The target is a copper-fist domain-containing protein from the fungus Serendipita, or possibly one domain of it. The site lies mostly on strands, with a few loop residues, and mixes charged, small polar and hydrophobic side chains.

Target sequence: MCRQISDGCVSRGCGHYIQTTVVAIADCQSRQCRLSSSHAPSCRGPACRCNQTYGPDIERTTSTKPGLCDQCLEARMAQGLHA

Starting antibody Fv: VH: DVQLQESGPSLVKPSQTLSLTCSVTGDSLSSRKWSWIRKFPGNRLEYMGYVDYRGGTVYNPSLKSRISITRDTSKNQYYLDLNSVTTEDTATYYCANIPGRYWGQGTLVTVSA VL: DIVLTQSPATLSVTPGNSVSLSCRASQSVGEVLHWYQQKSHESPRLLIKFADLLQSGIPSRFSGSGSGTDFTLSINSVETEDFGMYFCQQEQYSSYTFGGGTKLEIK

Co-folded model of the target and the binder:
Amino acid sequence: MCRQISDGCVSRGCGHYIQTTVVAIADCQSRQCRLSSSHAPSCRGPACRCNQTYGPDIERTTSTKPGLCDQCLEARMAQGLHA
Amino acid sequence: DVQLQESGPSLVKPSQTLSLTCSVTGDSLSSRKWSWIRKFPGNRLEYMGYVDYRGGTVYNPSLKSRISITRDTSKNQYYLDLNSVTTEDTATYYCANIPGRYWGQGTLVTVSA
Amino acid sequence: DIVLTQSPATLSVTPGNSVSLSCRASQSVGEVLHWYQQKSHESPRLLIKFADLLQSGIPSRFSGSGSGTDFTLSINSVETEDFGMYFCQQEQYSSYTFGGGTKLEIK
């Protein structure tokens, strides 16, 4: 699978990485991946069953923030947990 | 509270596949990155790889041809398969989250004829 | 492919004294550097994440500093329970590596 190389922020309280910018694509060089430059030109259209999704990011943490990420904070509030 | 428990064989023969299970309680597999780490004789730690919140995997490049990490969210378990083992794969194997606040107790796997 | 070099390999200290443990990265890891303690027959214990964030339940005599390539774990007034192995670990660029460790032992 091809992977996005990204910059992002990690929340120190939960450890979740939030992508802010895609910097580059790491090409997997697989003929069986539609996102790769190595994908066969003849394997296109509705008959193609090759991979069309990125794997996990290659994460470059460029900043951190205190506390929980927004999703973890929302989940905690949905469970009725208050400061 | 989050707890992790490794299980599997303690002895594996060379050229076979080493297979381990990590059972997780107190948290969902979809909430964290879950990893395998091993400690060799001589106190050297090696990060093997992880499975992420969506089931994607990232592997140590030195193991990429031999390693597979999978999960079963209905059992809240994730698995390590290491193919074609040699005596150099003798180590204590840990499951852990990333960054590693929670660790299993570790299981010693010996690769010997 | 980021190599973490820990020094010294062994550090002998009398309880009550303070020590500093070094971790040097072969290229910048920003602040994504974590510290673990491992005592004999135990699993690793996370002490500090993101270079300087002391983890809950870890005594305040532990602290961390640094960014980029040079990182330090400091233990103020070492206690007998602190002896064991210390490892640094980085995860920048999803490249997860451990240092070789520092053994902290009684002098």

All the effects described here are calculated from the interfaces of predicted structures, with nothing measured. Antibody residues carry H: or L: for the heavy or light chain and are numbered sequentially along each; target residues have no prefix. Each mutant is built on and compared with the current lead, initially the starting design.

## Two aspartates and an asparagine

What follows from H:p.Val58Asp + L:p.Tyr93Asp + L:p.Ser94Asn? H:Val58 in CDR-H2 rests against Arg3 and Pro56. In CDR-L3, L:Tyr93 lies against Ile58 and Arg60, hydrogen-bonds to Arg60 and pairs backbones with Glu59, while L:Ser94 bonds to the backbone of Asp57 and Glu59.

Predicted binding is reduced. H:Asp58 forms a salt bridge with Arg3 and the CDR-L3 bonds to the target backbone survive, but contacts with Pro56, Ile58 and Arg60 go. The new charge pair probably cannot repay the lost packing.

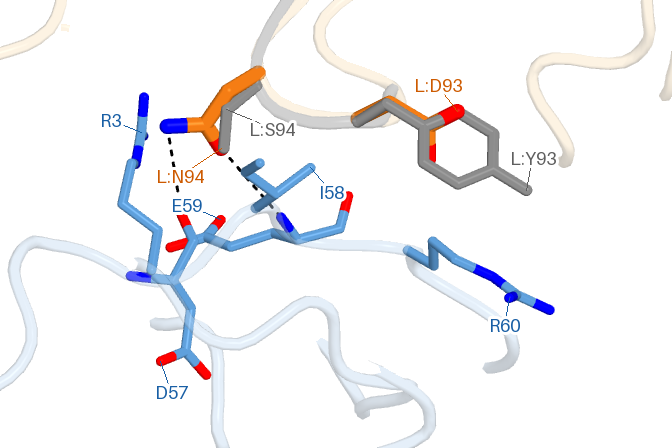
L:p.Ser94Asn and L:p.Tyr93Asp beside Arg3 and Asp57 to Arg60, with old side chains gray, new ones orange and target residues blue. Here and below, any dashes link polar atoms that lie close in one sampled model; the text counts only contacts that most of the models share.

## The hydroxyl of L:Tyr93

L:p.Tyr93Phe removes the hydroxyl from a residue that hydrogen-bonds to Arg60. Does it matter?

Predicted binding is essentially unchanged, and the current lead stays. That bond disappears, but the ring still covers Ile58 and Arg60, and L:Ser94 adds a backbone bond with Glu59. The hydroxyl appears dispensable.

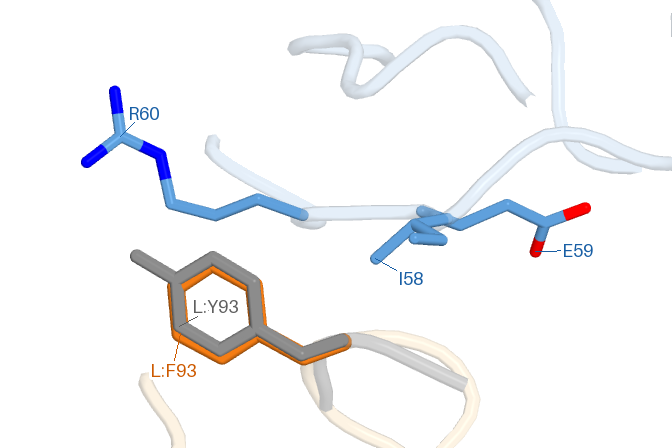
L:p.Tyr93Phe with Ile58, Glu59 and Arg60.

## A ring beside Arg12

L:Leu53 in CDR-L2 leans on the target's loop residue Arg12. What does L:p.Leu53Phe do?

It is predicted to be harmless, but brings no gain and is not kept. Phenylalanine meets the same arginine and nothing more, so either side chain seems to supply enough nonpolar surface.

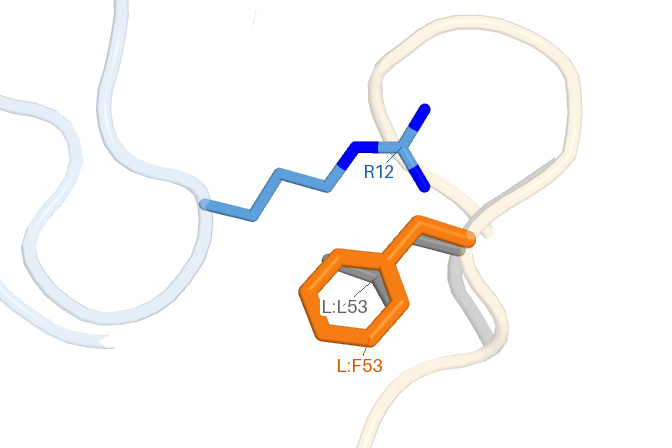
L:p.Leu53Phe next to Arg12.

## Valine in CDR-L3

With L:p.Tyr93Val, can a small branched side chain stand in for the ring lying on Ile58 and Arg60?

The calculation strongly disfavors it, and gives no reliable binding geometry from which to read contacts. Valine may be too short for this surface, or its branching may disturb the backbone pairing with Glu59.

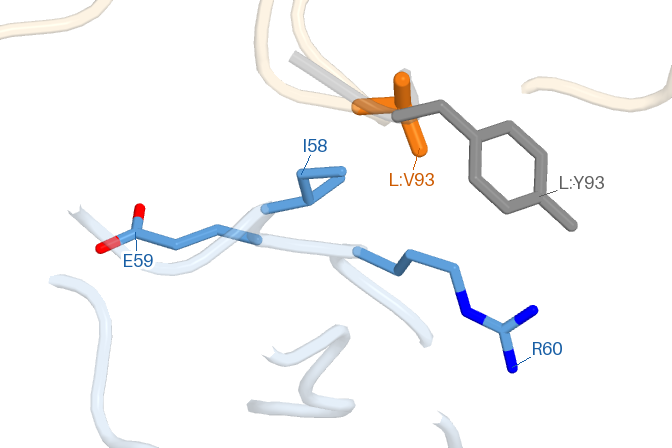
L:p.Tyr93Val with Ile58, Glu59 and Arg60.

## A side chain for L:Gly30

L:Gly30 in CDR-L1 has no consistent contact with the target. What comes of L:p.Gly30Val?

Predicted binding is improved, and this mutant becomes the current lead. Valine settles against Thr62 and Ser63, probably filling space that glycine leaves empty. The gain comes even though L:Glu31 and L:Asp52 lose their salt bridges to Arg12 and H:Ser31 loses its backbone bond to His16.

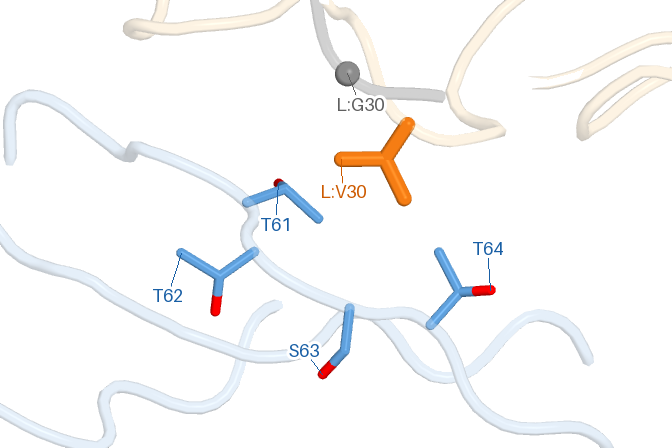
L:p.Gly30Val alongside Thr61 to Thr64.

## Arginine near Glu59

L:Ser94 hydrogen-bonds to the backbone of two acidic residues, Asp57 and Glu59. How does L:p.Ser94Arg fare there?

It is expected to reduce affinity. The arginine forms a salt bridge with Glu59, but H:Lys33 loses its own, and the bond to the Glu59 backbone goes. The new charge also sits near Arg3. It seems to trade one bridge for another while adding repulsion.

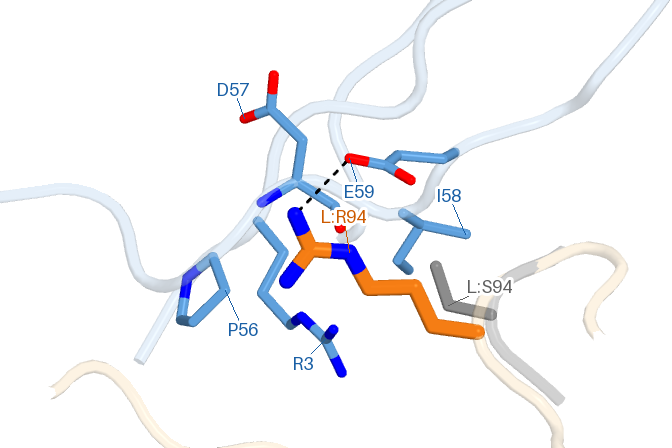
L:p.Ser94Arg with Arg3 and Pro56 to Glu59.

## CDR-H2 and CDR-L1 together

H:Tyr50 and H:Gly56 only graze Pro56, while L:Val30 contacts Thr62 and Ser63. What happens with H:p.Tyr50Ile + H:p.Gly56Asp + L:p.Val30Tyr?

The set is predicted to destabilize the complex. L:Tyr30 extends to Thr64, H:Asp56 meets Pro56 and both Arg12 salt bridges return. However, H:Ile50 makes no lasting contact, and H:Val58 leaves Arg3 and Pro56. Those losses may outweigh the gains, though no single replacement can be blamed.

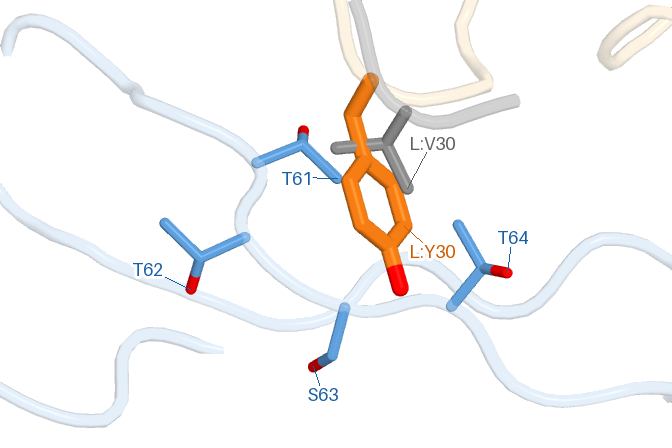
L:p.Val30Tyr alongside Thr61 to Thr64.

## Three new charges

H:Val58 touches Arg3 and Pro56, L:Gln92 lies against Arg60 and Thr61 and bonds to the Thr61 backbone, and L:Tyr93 covers Ile58 and Arg60. How does the site receive H:p.Val58Lys + L:p.Gln92Arg + L:p.Tyr93Glu?

Predicted binding is greatly reduced, and the antibody cannot be placed with confidence. Two positive charges introduced near target arginines, together with the missing ring, offer a plausible explanation.

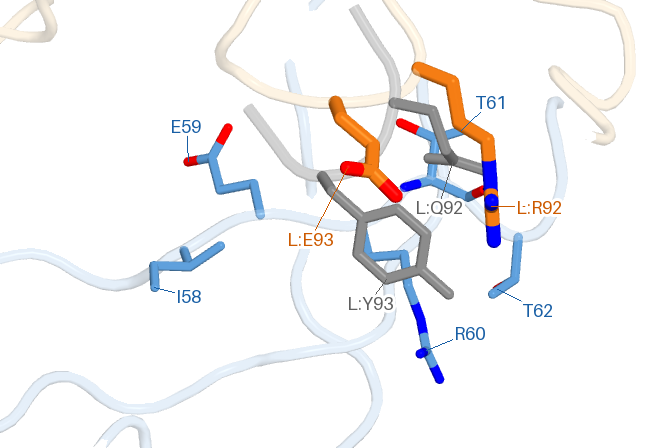
L:p.Gln92Arg and L:p.Tyr93Glu with Ile58 to Thr62.

## Redistributing the rings

H:Asp52 brushes Pro56, L:Phe50 covers Val10 and Arg12, and L:Tyr93 rests on Ile58 and Arg60. What is the net effect of H:p.Asp52Tyr + L:p.Phe50Ile + L:p.Tyr93Asn?

Predicted binding is about unchanged, so the current lead stays. L:Ile50 keeps only Arg12, and L:Asn93 only its backbone bond with Glu59. Meanwhile H:Tyr52 presses on Pro56, L:Val32 picks up Val10 and L:Asp52 bridges to Arg12 again. The gains may offset the losses; in this company, at least, position L:93 can do without a ring.

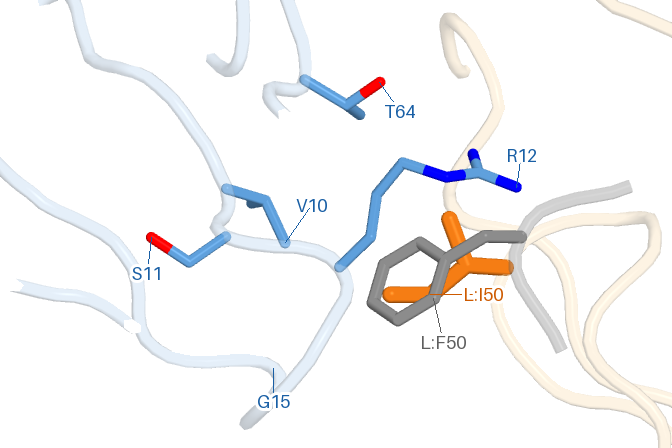
L:p.Phe50Ile with Val10, Ser11, Arg12, Gly15 and Thr64.

## Polar groups in the light chain

L:Val30 meets Thr62 and Ser63, L:Val32 meets Thr61, and L:Phe50 meets Val10 and Arg12. Do these partners suit L:p.Val30Asp + L:p.Val32His + L:p.Phe50Tyr?

The combination is predicted to be very harmful, leaving no trustworthy model of the complex. Burying polar groups at three hydrophobic contacts may be costly, and histidine may crowd Thr61, but these effects cannot be separated.

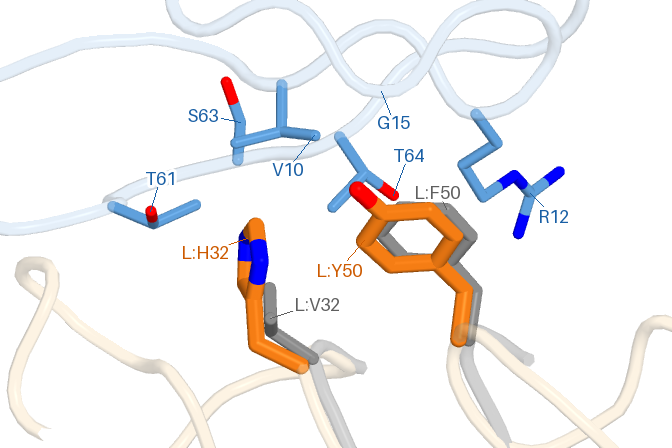
L:p.Phe50Tyr and L:p.Val32His, overlaid on the current lead's pose, near Val10, Arg12 and Thr61.

## Tyrosine alone at L:30

What does L:p.Val30Tyr do by itself, where valine sits against Thr62 and Ser63?

The calculation disfavors it. Tyrosine contacts Thr61 and Thr62 but not Ser63, and L:Asp52 regains its bridge to Arg12. A large ring apparently fits this stretch less well than compact valine.

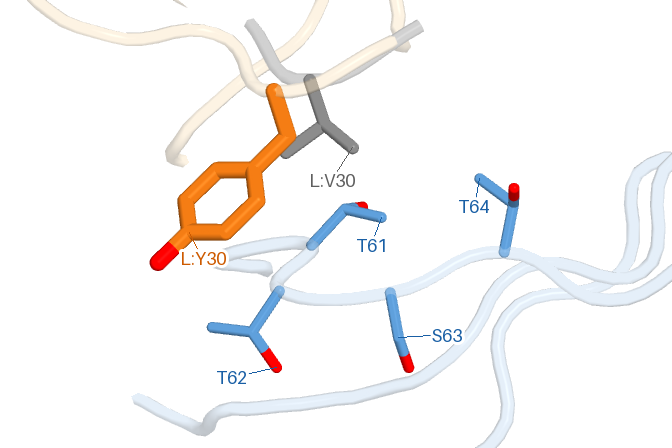
L:p.Val30Tyr with Thr61, Thr62, Ser63 and Thr64.

## An acid beside Arg60

L:Gln92 contacts Arg60 and Thr61 and bonds to the Thr61 backbone. What if L:p.Gln92Glu keeps the shape and adds a charge?

Affinity is expected to fall. Glutamate retains those contacts and adds a hydrogen bond to Thr61, but forms no salt bridge with Arg60, and L:Val30 shifts from Thr62 to Thr61. The contacts do not clearly explain the result; stripping water from an unpaired charge is one possible cost.

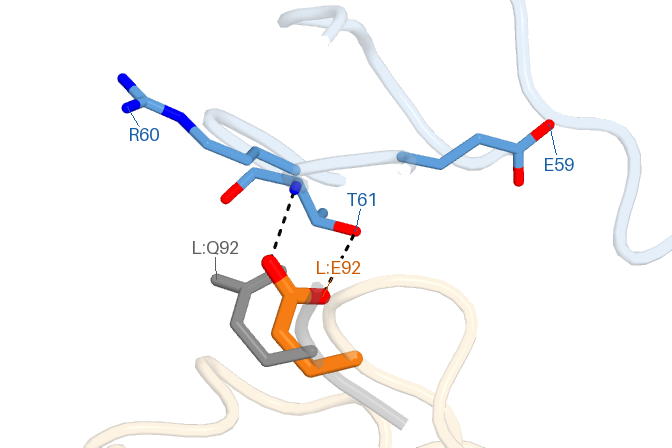
L:p.Gln92Glu with Glu59, Arg60 and Thr61.

## Tryptophan in CDR-H2

H:Thr57 makes only glancing contact with Pro56. What does the much larger side chain of H:p.Thr57Trp bring?

The calculation is indifferent, and the replacement is not kept. Tryptophan engages Pro56 no more than threonine does, suggesting that its bulk lies outside the interface.

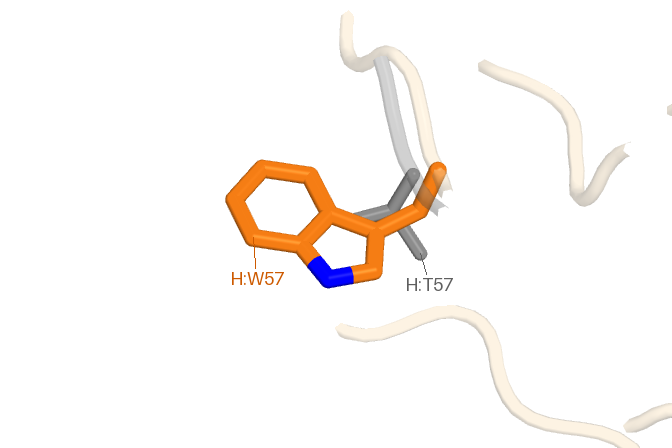
H:p.Thr57Trp, with no target residue near enough to draw.

## Across CDR-L1 and CDR-L2

L:Val30 touches Thr62 and Ser63, L:Glu31 hydrogen-bonds to Thr64, and L:Phe50 lies over Val10 and Arg12. Where does L:p.Val30Arg + L:p.Glu31Thr + L:p.Phe50Leu lead?

It is predicted to destabilize the complex severely, and no dependable arrangement emerges. Adding a long positive side chain while removing an acid near Arg12 may be unfavorable, and leucine may cover less than the ring.

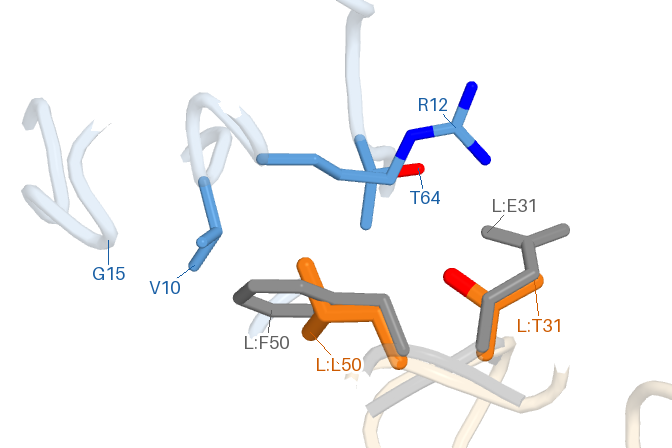
L:p.Phe50Leu and L:p.Glu31Thr, overlaid on the current lead's pose, with Val10, Arg12, Gly15 and Thr64.

## Proline, isoleucine and asparagine

H:Gly56 skims Pro56, L:Val30 contacts Thr62 and Ser63, and L:Leu53 rests on Arg12. What should we expect of H:p.Gly56Pro + L:p.Val30Ile + L:p.Leu53Asn?

Predicted binding is reduced. H:Pro56 meets the target's Pro56 and L:Ile30 adds Thr61, but L:Asn53 lets go of Arg12. H:Val58 also loses both partners and L:Gln92 loses Arg60, so the interface seems to shift at the expense of existing packing.

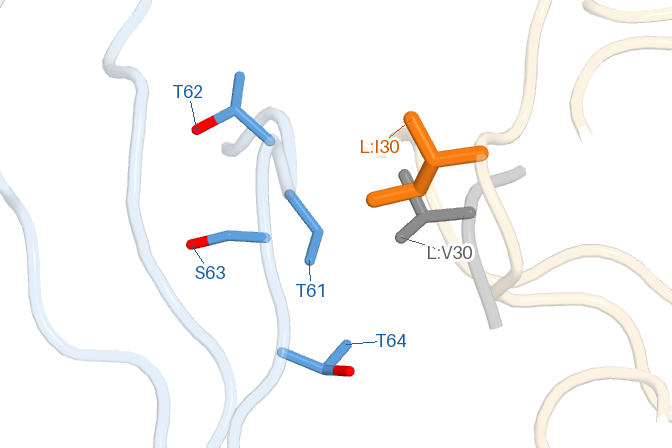
L:p.Val30Ile alongside Thr61 to Thr64.

## Moving hydroxyl groups

H:Thr57 scarcely reaches Pro56, L:Val32 sits against Thr61, and L:Tyr93 covers Ile58 and Arg60. How does H:p.Thr57Ala + L:p.Val32Thr + L:p.Tyr93Phe compare?

It is expected to enhance affinity and becomes the current lead. All three positions keep their contacts, and L:Phe50 now reaches Gly15 too. A subtly better fit is possible, but the contacts explain little. The phenylalanine is neutral alone in the starting design, and no one replacement can take the credit.

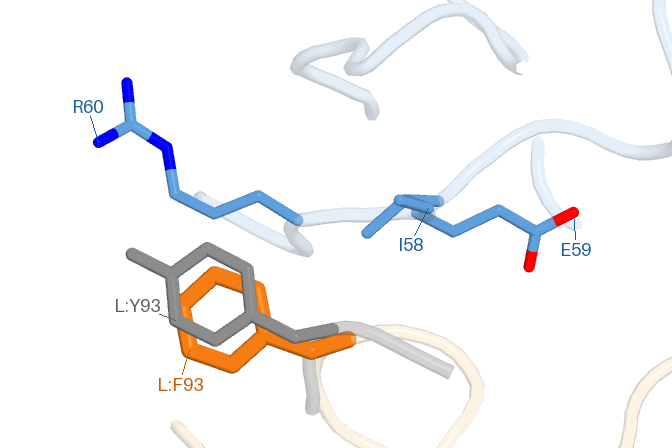
L:p.Tyr93Phe with Ile58, Glu59 and Arg60.

## Proline in CDR-L3

H:Asp52 now rests on Pro56, L:Leu53 touches Arg12, and L:Phe93 covers Ile58 and Arg60 while pairing backbones with Glu59. What results from H:p.Asp52Glu + L:p.Leu53Phe + L:p.Phe93Pro?

The mutant is heavily disfavored by the calculation. H:Glu52 keeps Pro56, while L:Phe53 hardly reaches Arg12. L:Pro93 touches Ile58 to Arg60 but loses the backbone bond; L:Gln92 loses its packing and L:Ser94 its bond to Asp57. Proline has no backbone NH to donate, making it the likeliest culprit, although it is not tested alone.

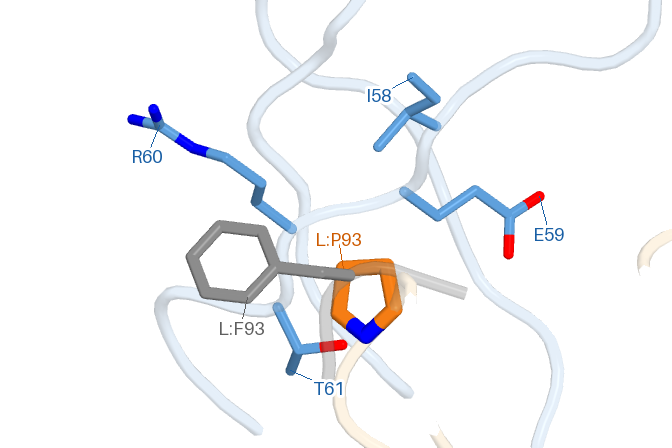
L:p.Phe93Pro with Ile58 to Thr61.

## Histidine at L:30

In the current lead, L:Val30 lies against Thr61. How does a polar ring do there, in L:p.Val30His?

It is predicted to be harmful. Histidine bonds to the Thr61 backbone and touches Thr62, but L:Gln92 comes away from Arg60. As with tyrosine, a ring seems to fit less well than valine.

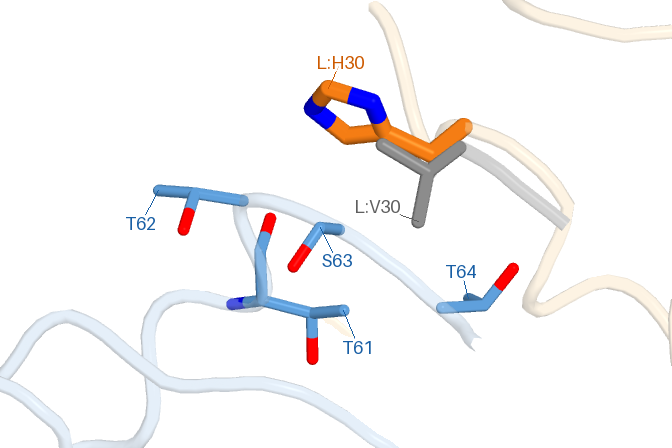
L:p.Val30His alongside Thr61 to Thr64.

## What the target asks of a binder

The best design carries H:p.Thr57Ala + L:p.Gly30Val + L:p.Val32Thr + L:p.Tyr93Phe. Its predicted binding is greatly improved over the start, and its interface is modelled with moderate confidence.

Final sequence: VH: DVQLQESGPSLVKPSQTLSLTCSVTGDSLSSRKWSWIRKFPGNRLEYMGYVDYRGGAVYNPSLKSRISITRDTSKNQYYLDLNSVTTEDTATYYCANIPGRYWGQGTLVTVSA VL: DIVLTQSPATLSVTPGNSVSLSCRASQSVVETLHWYQQKSHESPRLLIKFADLLQSGIPSRFSGSGSGTDFTLSINSVETEDFGMYFCQQEQFSSYTFGGGTKLEIK

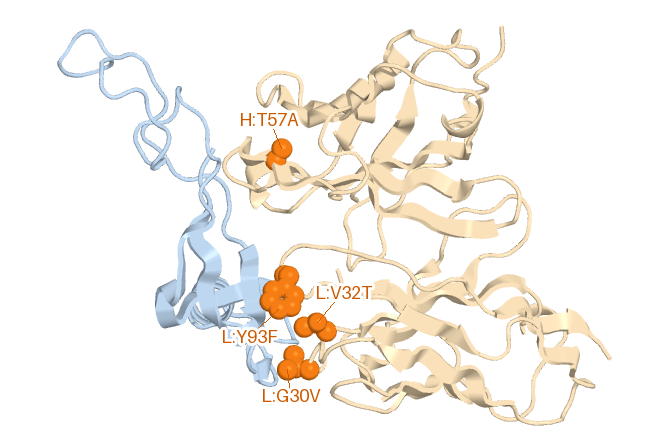
The whole final complex, with the target pale blue, the binder pale orange and side chains that differ from the start as orange spheres.

The predictions favor a light chain that follows the target from Asp57 to Thr64. In CDR-L3, that means neutral glutamine at L:92, small serine at L:94, and a residue at L:93 that pairs backbones with Glu59, preferably with a ring over Ile58 and Arg60. In CDR-L1, compact valine at L:30 is the one gain shown in isolation, with L:Thr32 against Thr61 and L:Glu31 bonded to Thr64.

Around this core, hydrophobic L:Phe50 and L:Leu53 cover the patch around Arg12, H:Val58 covers Arg3 and Pro56, and H:Lys33 pairs with Glu59. Position H:57 tolerates both small and large side chains.

The calculations disfavor rings at L:30, glutamate at L:92, arginine at L:94, and valine or probably proline at L:93, as well as mutants that put several charges in place of packing residues. On this surface, they generally favor preserving close packing and backbone hydrogen bonds over adding salt bridges.